The target is a bacterial DUF721 domain-containing protein.

Target sequence: MKLNQQLNLKEVLLAALKSKLNSSDYCALLLYEKWESICGKEISEKTKPKSLYKNVLTVSVENPVLIFELGFIKNEFITKINEFFSSEINGLHLDKTIKIKNIRFVNK

Starting minibinder sequence: SLPEFIPRLLSRIVGPYLGEAEDTEEGAEAIDQAREGLSPDEIEDLRLLKLTARALAAGDLALAVAFLRQYAARQSPRSRREYTRAIDRWERSQ

Co-folded model of the target and the binder:
């Protein structure tokens, strides 16, 4: 646990979850935590990461029109998410590199 | 902030470890995979962390601390000291 001047209960919870989840699930948790910073406010208000399984990220989307639109920029999303994982893995000292190969958009 | 974090945590990432997932084929597979090889002690640890997260989402900080201390008490002596010190520091700063 990294102890800085301002530690809150959320940081203690995240440290505990990091110690109990496998690397894939913890990275999925970090996607959930950092979703707005990855995809921007507009998209993050209408979407949520749902699960990460066999390198496929499932993202719930509020409505079918947005699913169609996100499909056009899917590769850009995959790139951004994998850049996020690369950056966080260095800071987290994880044993394995985690990458997604695809995103599955589902209606919520 | 704490309210924004907690709802996303409870049902999306931690649920499958506790046998909670959407009633879909993919949800059932997530539960099976998450529980493979986990001991009852590990499942109880995750249950306490989920309860902590739910208490934080409800704004009940005293309850969140209570669950988190229960979690800490179940850890190795070294981890127990680290968690307990972090919780104590937070409480003193309130």
């Amino acid at each position: 646990m990294k102890l800085n001047q301002q530690l809150n209960l959320k940081e203690v919870l995240l440290a505990a979850l990091k110690s109990k989840l496998n690397s894939s699930d913890y990275c999925a948790l970090l996607l959930y935590e950092k979703w707005e910073s990855i995809c921007g406010k507009e998209i993050s208000e209408k979407t949520k990461p749902k699960s990460l399984y066999k390198n496929v990220l499932t993202v719930s989307v509020e409505n079918p029109v947005l699913i169609f639109e996100l499909g056009f920029i899917k590769n850009e999303f995959i790139t951004k998410i994998n850049e996020f994982f690369s950056s966080e893995i260095n800071g987290l000292h994880l044993d394995k590199t985690i990458k997604i190969k695809n995103i599955r958009f589902v209606n919520k | 902030s704490l309210p924004e974090f907690i709802p996303r945590l409870l049902s999306r990432i931690v649920g499958p470890y506790l046998g909670e997932a959407e009633d879909t084929e993919e949800g059932a597979e997530a539960i099976d995979q998450a529980r493979e090889g986990l001991s009852p002690d590990e499942i109880e640890d995750l249950r306490l962390l989920k309860l902590t997260a739910r208490a934080l989402a409800a704004g009940d900080l005293a309850l969140a601390v209570a669950f988190l201390r229960q979690y800490a008490a179940r850890q190795s002596p070294r981890s127990r000291r680290e968690y307990t010190r972090a919780i104590d520091r937070w409480e003193r700063s309130q």

All structures and effects described here are predictions from modelling, and none has been checked by experiment.

## Trial 1: Helices 1 and 3

The binder receives p.Tyr17Phe, p.Asp45Ser and p.Leu49Ala. Its Tyr17 touches target Leu21 and hydrogen-bonds to Asp25, its Asp45 forms a salt bridge with target Lys20, and its Leu49 rests against target Leu13, Ala16 and Leu17. The predicted binding call is much weakened relative to the starting design.

No reliable complex emerges. Removing a hydroxyl, a charge and hydrophobic bulk together probably costs too much, though the losses cannot be separated.

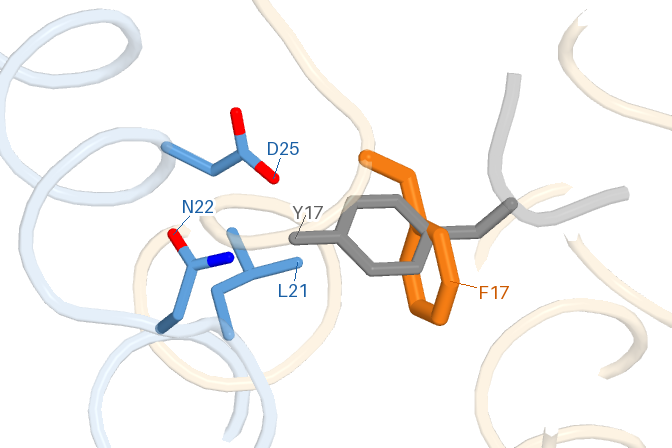
Binder p.Tyr17Phe, overlaid on the earlier pose near target Leu21, Asn22 and Asp25, with the old side chain gray, the new one orange and target residues blue. Throughout, dashed lines are the polar contacts of just the one model drawn; the text counts only contacts that most of the models share.

## Trial 2: Phe5 and Leu56

In the starting binder, p.Phe5Asn replaces a ring touching target Lys10, Leu14 and Glu33, and p.Leu56Val shortens a side chain touching target Leu9. With these mutations, predicted affinity holds.

Asn5 finds no lasting partner, Val56 only grazes target Leu9, and binder Glu26 loses its salt bridge to target Arg104. These contacts appear dispensable in this pose, but the mutations are not kept.

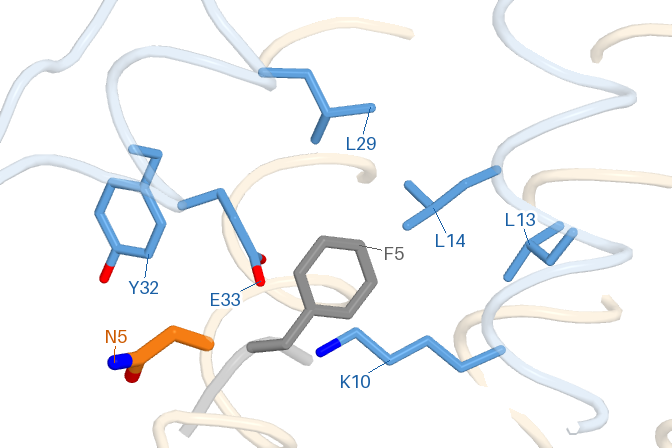
Binder p.Phe5Asn near target Lys10, Leu14 and Glu33.

## Trial 3: Leu49 and Leu61

Here p.Leu49Phe alters the contact with target Leu13, Ala16 and Leu17, while p.Leu61Ala trims a residue that only brushes target Leu9. The binder is predicted to be a hit comparable to the starting design, which stays in place.

Phe49 keeps the leucine's partners and reaches target Lys20, while Ala61 remains marginal. This hydrophobic patch seems to have room for a ring without rewarding it.

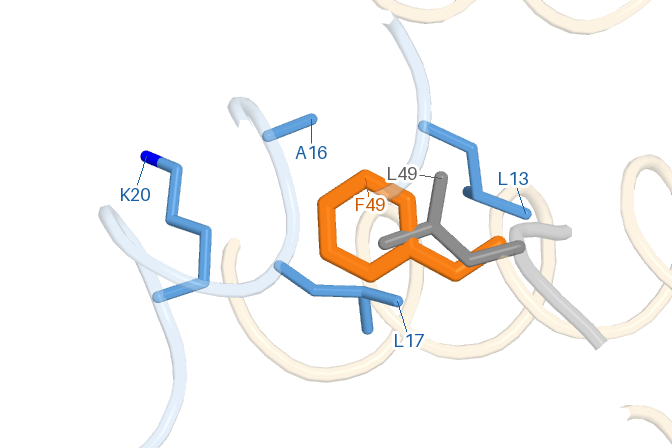
Binder p.Leu49Phe with target Leu13, Ala16, Leu17 and Lys20.

## Trial 4: Ile6, Arg8 and Leu56

The mutations are p.Ile6Arg, p.Arg8Ala and p.Leu56Met. Binder Ile6 grazes target Leu13, Arg8 leans on target Tyr32, and Leu56 meets target Leu9. According to the structural model, the set leaves binding essentially unaffected, and it is not retained.

Arg6 skims target Glu33 and Ala8 loses contact, while the longer Met56 spans target Leu9, Lys10 and Leu13. Gains and losses may cancel.

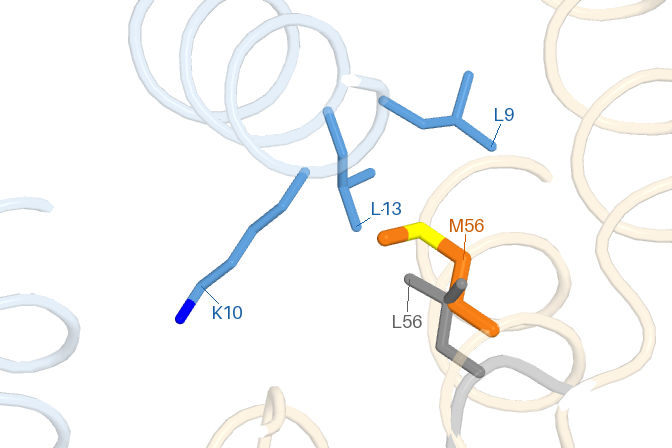
Binder p.Leu56Met with target Leu9, Lys10 and Leu13.

## Trial 5: Phe5 and Leu49

This trial pairs p.Phe5Leu, at the contact with target Lys10, Leu14 and Glu33, with p.Leu49Met, facing target Leu13, Ala16 and Leu17. Introduced into the starting binder, they are predicted to impair binding.

Leu5 turns to target Tyr32, and Met49 adds target Lys20 to the old partners. Since position 5 tolerates even asparagine, the flexible methionine may be the costlier change, but the contacts do not explain the decline.

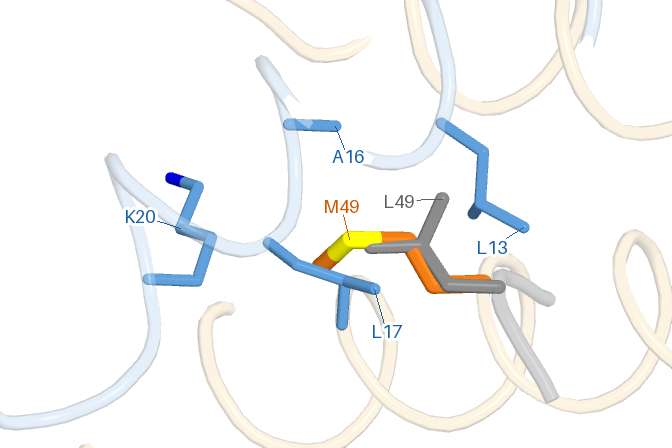
Binder p.Leu49Met with target Leu13, Ala16, Leu17 and Lys20.

## Trial 6: Phe5 and Glu29

Now p.Phe5Leu accompanies p.Glu29Asn. Binder Phe5 touches target Lys10, Leu14 and Glu33, whereas Glu29 scarcely reaches target Tyr53. The computed binding call is unchanged, and the starting design remains the best design so far.

Leu5 grazes target Tyr32, Asn29 has no stable contact, and the bridge from binder Glu26 to target Arg104 lapses. The tolerance of Leu5 here strengthens the suspicion against Met49.

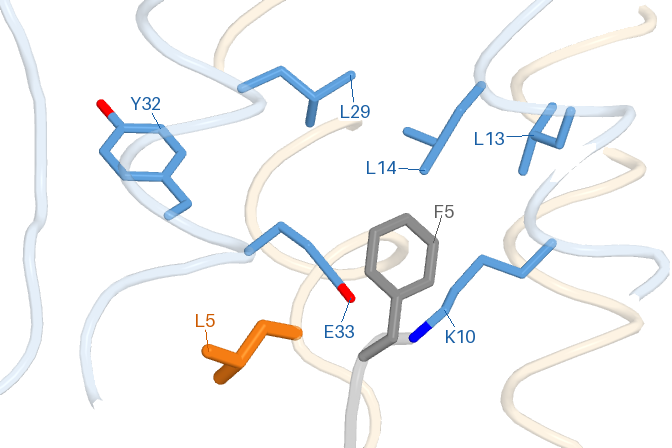
Binder p.Phe5Leu near target Lys10, Leu14, Tyr32 and Glu33.

## Trial 7: Leu9, Leu56 and Ala86

The binder takes p.Leu9Ile, p.Leu56Val and p.Ala86Pro. Its Leu9 lies against target Leu17 and Leu29, its Leu56 against target Leu9, and its Ala86 lightly against target Met1, Leu7 and Val12. As a result of these mutations, predicted affinity decreases sharply.

The model cannot place the binder with confidence. Val56 is tolerated in trial 2, so a likelier cause is proline disrupting helix 5, with β-branched Ile9 possibly contributing.

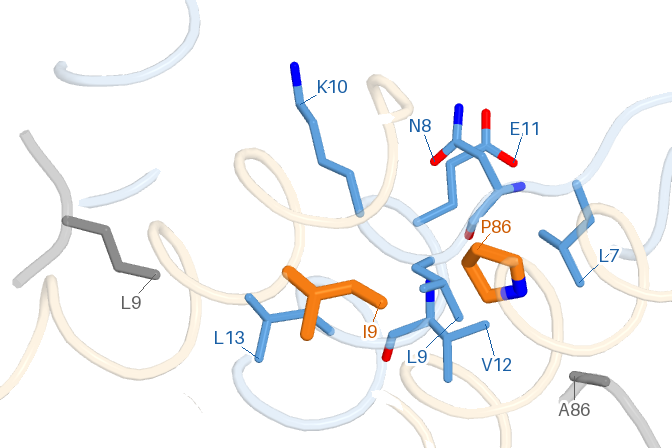
Binder p.Leu9Ile and p.Ala86Pro, overlaid on the earlier pose near target Leu7, Leu9, Val12 and Leu13.

## Trial 8: Ile13 and Arg89

Mutation p.Ile13Met changes a residue nestled against target Leu21, Ala28 and Leu29, and p.Arg89Tyr changes one skirting target Leu3, Asn4 and Leu7. The variant is a comparable predicted hit to the starting design and is set aside.

The pose shifts, with Met13 meeting target Leu21 and Asp25, and Tyr89 meeting target Gln6. New contacts with target Leu3 may offset the lost hydrogen bond between binder Tyr17 and target Asp25.

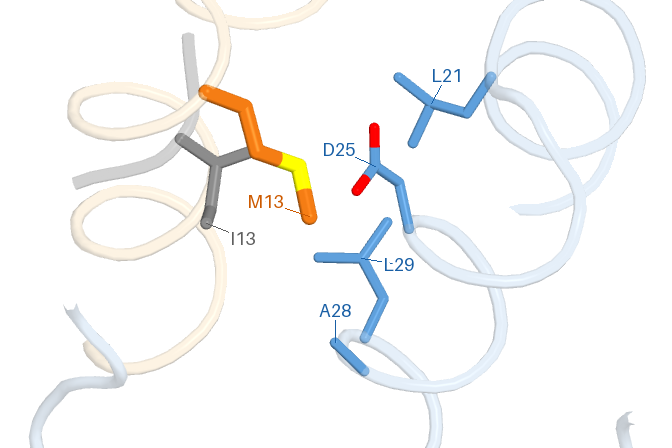
Binder p.Ile13Met near target Leu21, Asp25, Ala28 and Leu29, with the old binder overlaid on the new pose.

## Trial 9: Leu9, Arg47 and Leu61

This trial combines p.Leu9Gln, p.Arg47Ile and p.Leu61Glu. Binder Leu9 contacts target Leu17 and Leu29, Arg47 has no lasting target partner, and Leu61 brushes target Leu9. According to the structural model, the combination increases binding, and all three mutations enter the best design so far.

In a shifted pose, Gln9 touches target Leu29 and Leu52 and hydrogen-bonds to the Leu52 backbone. Glu61 settles against target Leu9, while Ile47 stays out of contact. An amide can satisfy a backbone group as leucine cannot, which plausibly helps, although no mutation is tested alone.

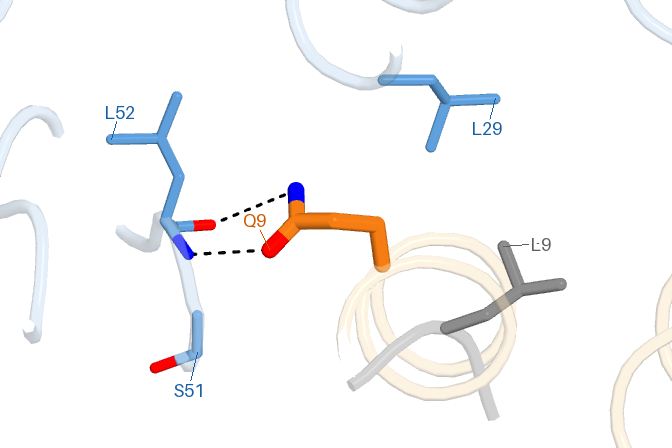
Binder p.Leu9Gln with target Leu29, Ser51 and Leu52, the old binder overlaid on the new pose.

## Trial 10: Gln9 and Glu82

Next, p.Gln9Arg replaces the amide bonded to the target Leu52 backbone, and p.Glu82Arg reverses the charge of a residue touching target Leu3. Introduced into the trial 9 design, they impair modelled binding and are dropped.

The pose moves again, with Arg9 bridging to target Asp25 and Arg82 losing contact. The new salt bridge apparently fails to repay the lost backbone bond and packing.

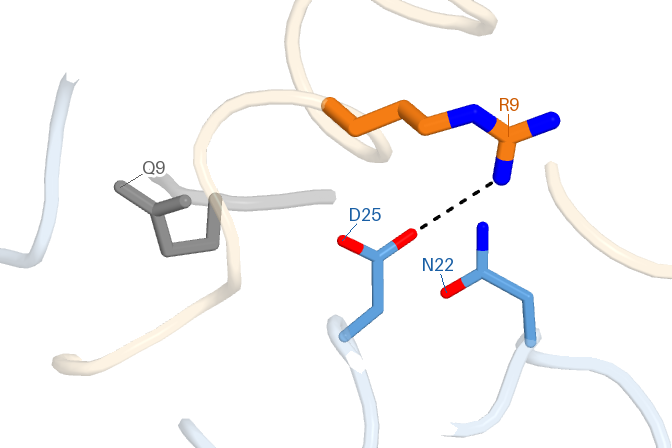
Binder p.Gln9Arg near target Asn22 and Asp25, with the old binder overlaid on the new pose.

## Trial 11: Glu36 and Val65

Both p.Glu36Asp and p.Val65Ala shorten binder side chains. Glu36 has no persistent target contact, and Val65 touches target Leu9. The predicted binding call is greatly improved, so both are carried forward into the best design so far.

Asp36 still has no partner and Ala65 still touches target Leu9, while distant binder Leu2 gains target Leu14, Tyr32 and Glu33. Binder Gln9 now bonds to the target Lys50 backbone. Alanine favors helices and may allow closer seating, but the local contacts do not explain so large a gain or show which mutation supplies it.

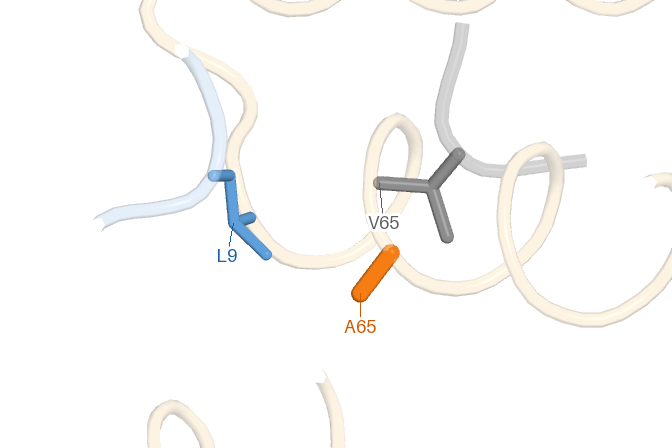
Binder p.Val65Ala beside target Leu9.

## Trial 12: Leu56 and Glu61

The trial 11 design receives p.Leu56Met and p.Glu61Tyr. Both original residues touch target Leu9, and Leu56 also meets target Lys10. With this pair, predicted affinity falls steeply.

Met56 extends to target Leu13 and Tyr61 stays against target Leu9, but binder Gln9 loses its backbone bond and binder Arg12 its salt bridge to target Asp25. Because Met56 is tolerated in trial 4, albeit in another pose, crowding by tyrosine is the likelier cause.

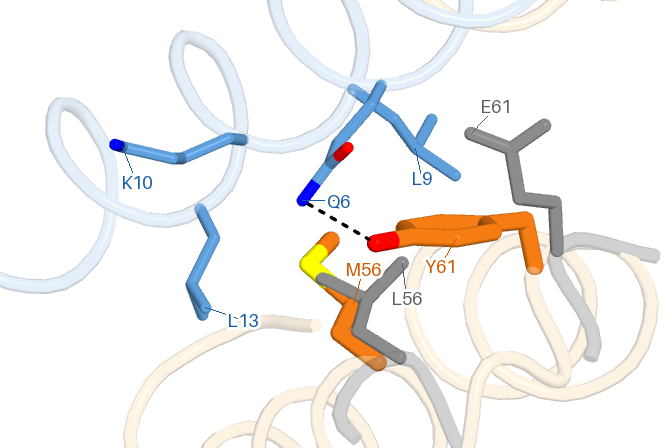
Binder p.Leu56Met and p.Glu61Tyr near target Leu9, Lys10 and Leu13, with the old binder overlaid on the new pose.

## Trial 13: Glu29 and Gln33

The mutations p.Glu29Gln and p.Gln33Arg affect two residues lying against target Tyr53. Glu29 now also bridges to target Arg104, and Gln33 hydrogen-bonds to target Asp25. This binder is a weaker predicted hit than the best design so far.

Both replacements keep Tyr53, but neutral Gln29 loses the bridge. Arg33 pairs with target Asp25, seemingly at the expense of binder Arg12. Charge at position 29, dispensable in trial 6, probably matters now that it has a partner.

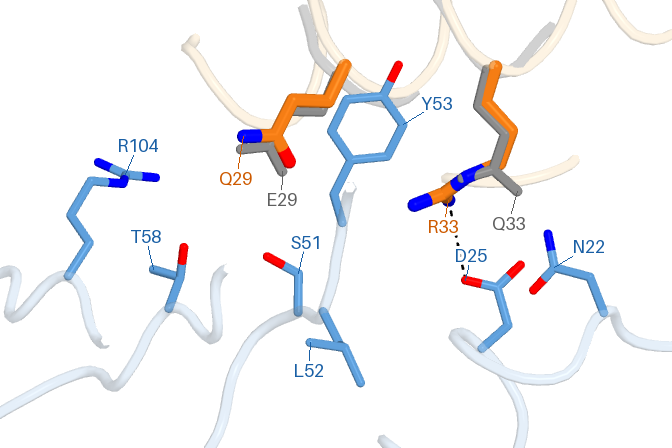
Binder p.Glu29Gln and p.Gln33Arg near target Asp25, Tyr53 and Arg104.

## Trial 14: Glu25, Glu26 and Gln75

The binder takes p.Glu25Trp, p.Glu26Asn and p.Gln75Ser. Both glutamates form salt bridges with target Arg104, Glu26 also pairs with target Lys50, and Gln75 hydrogen-bonds to target Lys20. According to the structural model, these mutations greatly decrease binding.

Trp25 leans on target Lys50, while Asn26 and Ser75 have no stable partners. A ring against lysine is probably a poor substitute for acids complementing this basic surface, though the lost Lys20 bond may also count.

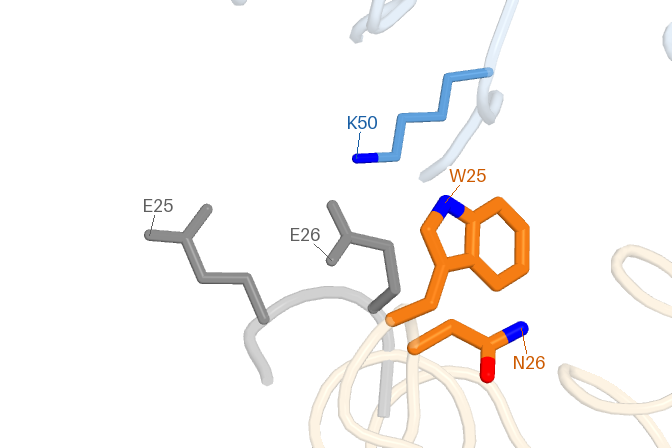
Binder p.Glu26Asn and p.Glu25Trp near target Lys50, with the old binder overlaid on the new pose.

## Trial 15: Leu10 and Asp32

Here p.Leu10Met alters a contact with target Leu17. It comes with p.Asp32Tyr, which replaces an acid hydrogen-bonded to target Tyr53 and salt-bridged to target Lys54. Introduced into the best design so far, the pair is predicted to impair binding severely.

Met10 retains target Leu17, but Tyr32 of the binder makes no lasting contact, and helix 1 exchanges several partners. Losing the aspartate's polar bonds is the more evident explanation, although methionine may disturb the helix's fit.

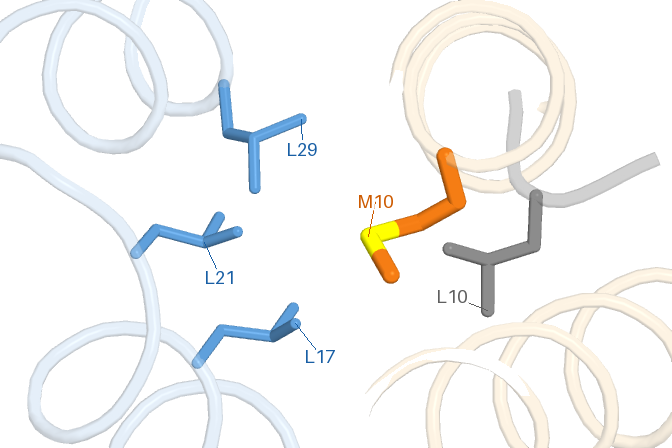
Binder p.Leu10Met near target Leu17, Leu21 and Leu29.

## Trial 16: Ile13, Glu29 and Thr52

This trial introduces p.Ile13Phe, p.Glu29Ile and p.Thr52Tyr. Binder Ile13 touches target Asp25, Glu29 engages target Tyr53 and Arg104, and Thr52 meets target Leu13. The computed binding call is much weakened relative to the best design so far.

No dependable arrangement is found. Two added rings may overcrowd the interface, while isoleucine cannot pair with arginine.

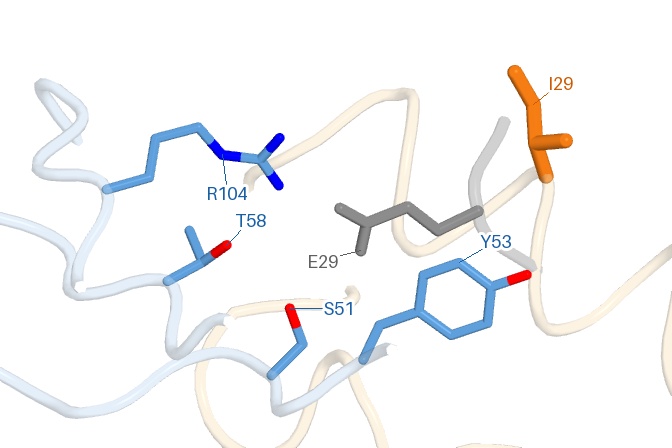
Binder p.Glu29Ile, overlaid on the earlier pose near target Tyr53, Thr58 and Arg104.

## Trial 17: Glu29 and Glu82

Mutation p.Glu29Met replaces the acid contacting target Tyr53 and Arg104, and p.Glu82Val replaces the one touching target Leu3. As a result, predicted affinity decreases.

Met29 keeps Tyr53 without the salt bridge, Val82 loses contact, and binder Glu26 releases target Lys50. As with Gln29, packing alone seems unable to replace the charge, though Val82 may share the cost.

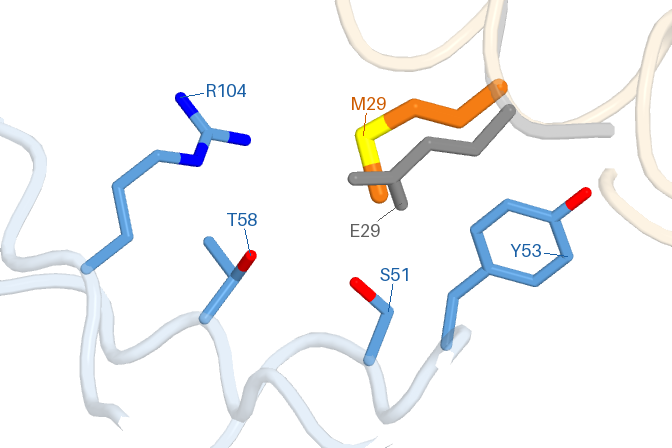
Binder p.Glu29Met near target Tyr53, Thr58 and Arg104.

## The resulting design

The best design overall comes from trial 11 and carries p.Leu9Gln, p.Glu36Asp, p.Arg47Ile, p.Leu61Glu and p.Val65Ala. It is predicted to bind far better than the starting design, through a confidently modelled interface.

Final sequence: SLPEFIPRQLSRIVGPYLGEAEDTEEGAEAIDQARDGLSPDEIEDLILLKLTARALAAGDEALAAAFLRQYAARQSPRSRREYTRAIDRWERSQ

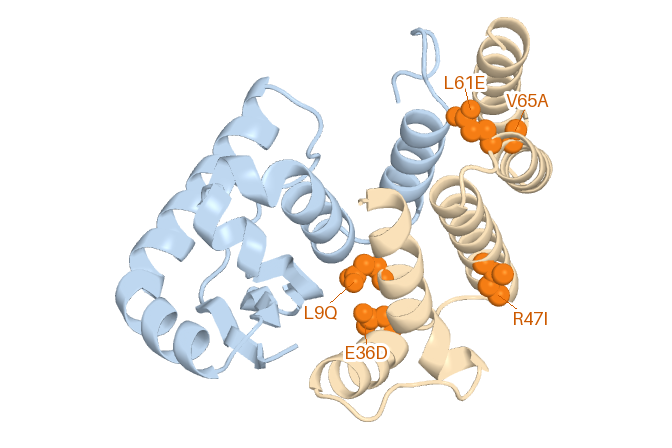
The final complex, with the target pale blue, the binder pale orange and side chains that differ from the start as orange spheres.

## What the target wants

The predictions favor mostly aliphatic side chains against the target's leucine-rich helices. Binder Leu2, Ile6, Leu10, Leu49 and Leu56 cover target Leu9, Leu13, Leu14, Leu17 and Leu29, with a small Ala65 and Glu61 also beside target Leu9.

Around this core, they favor matched polar groups. Binder Glu25, Glu26, Glu29 and Asp32 complement target Lys50, Lys54 and Arg104, and Gln9 offers an amide to the target backbone. Binder Arg12 and Gln33 engage target Asp25, while Asp45 and Gln75 hold target Lys20.

Since mutations come in groups, the cautions are inferences. The predictions argue against removing the paired acids of helix 2, adding arginine at binder positions 9 or 33, placing rings at 13, 52 or 61, using alanine or methionine at 49, and putting proline in helix 5. Extra contacts from a larger side chain do not by themselves improve predicted binding.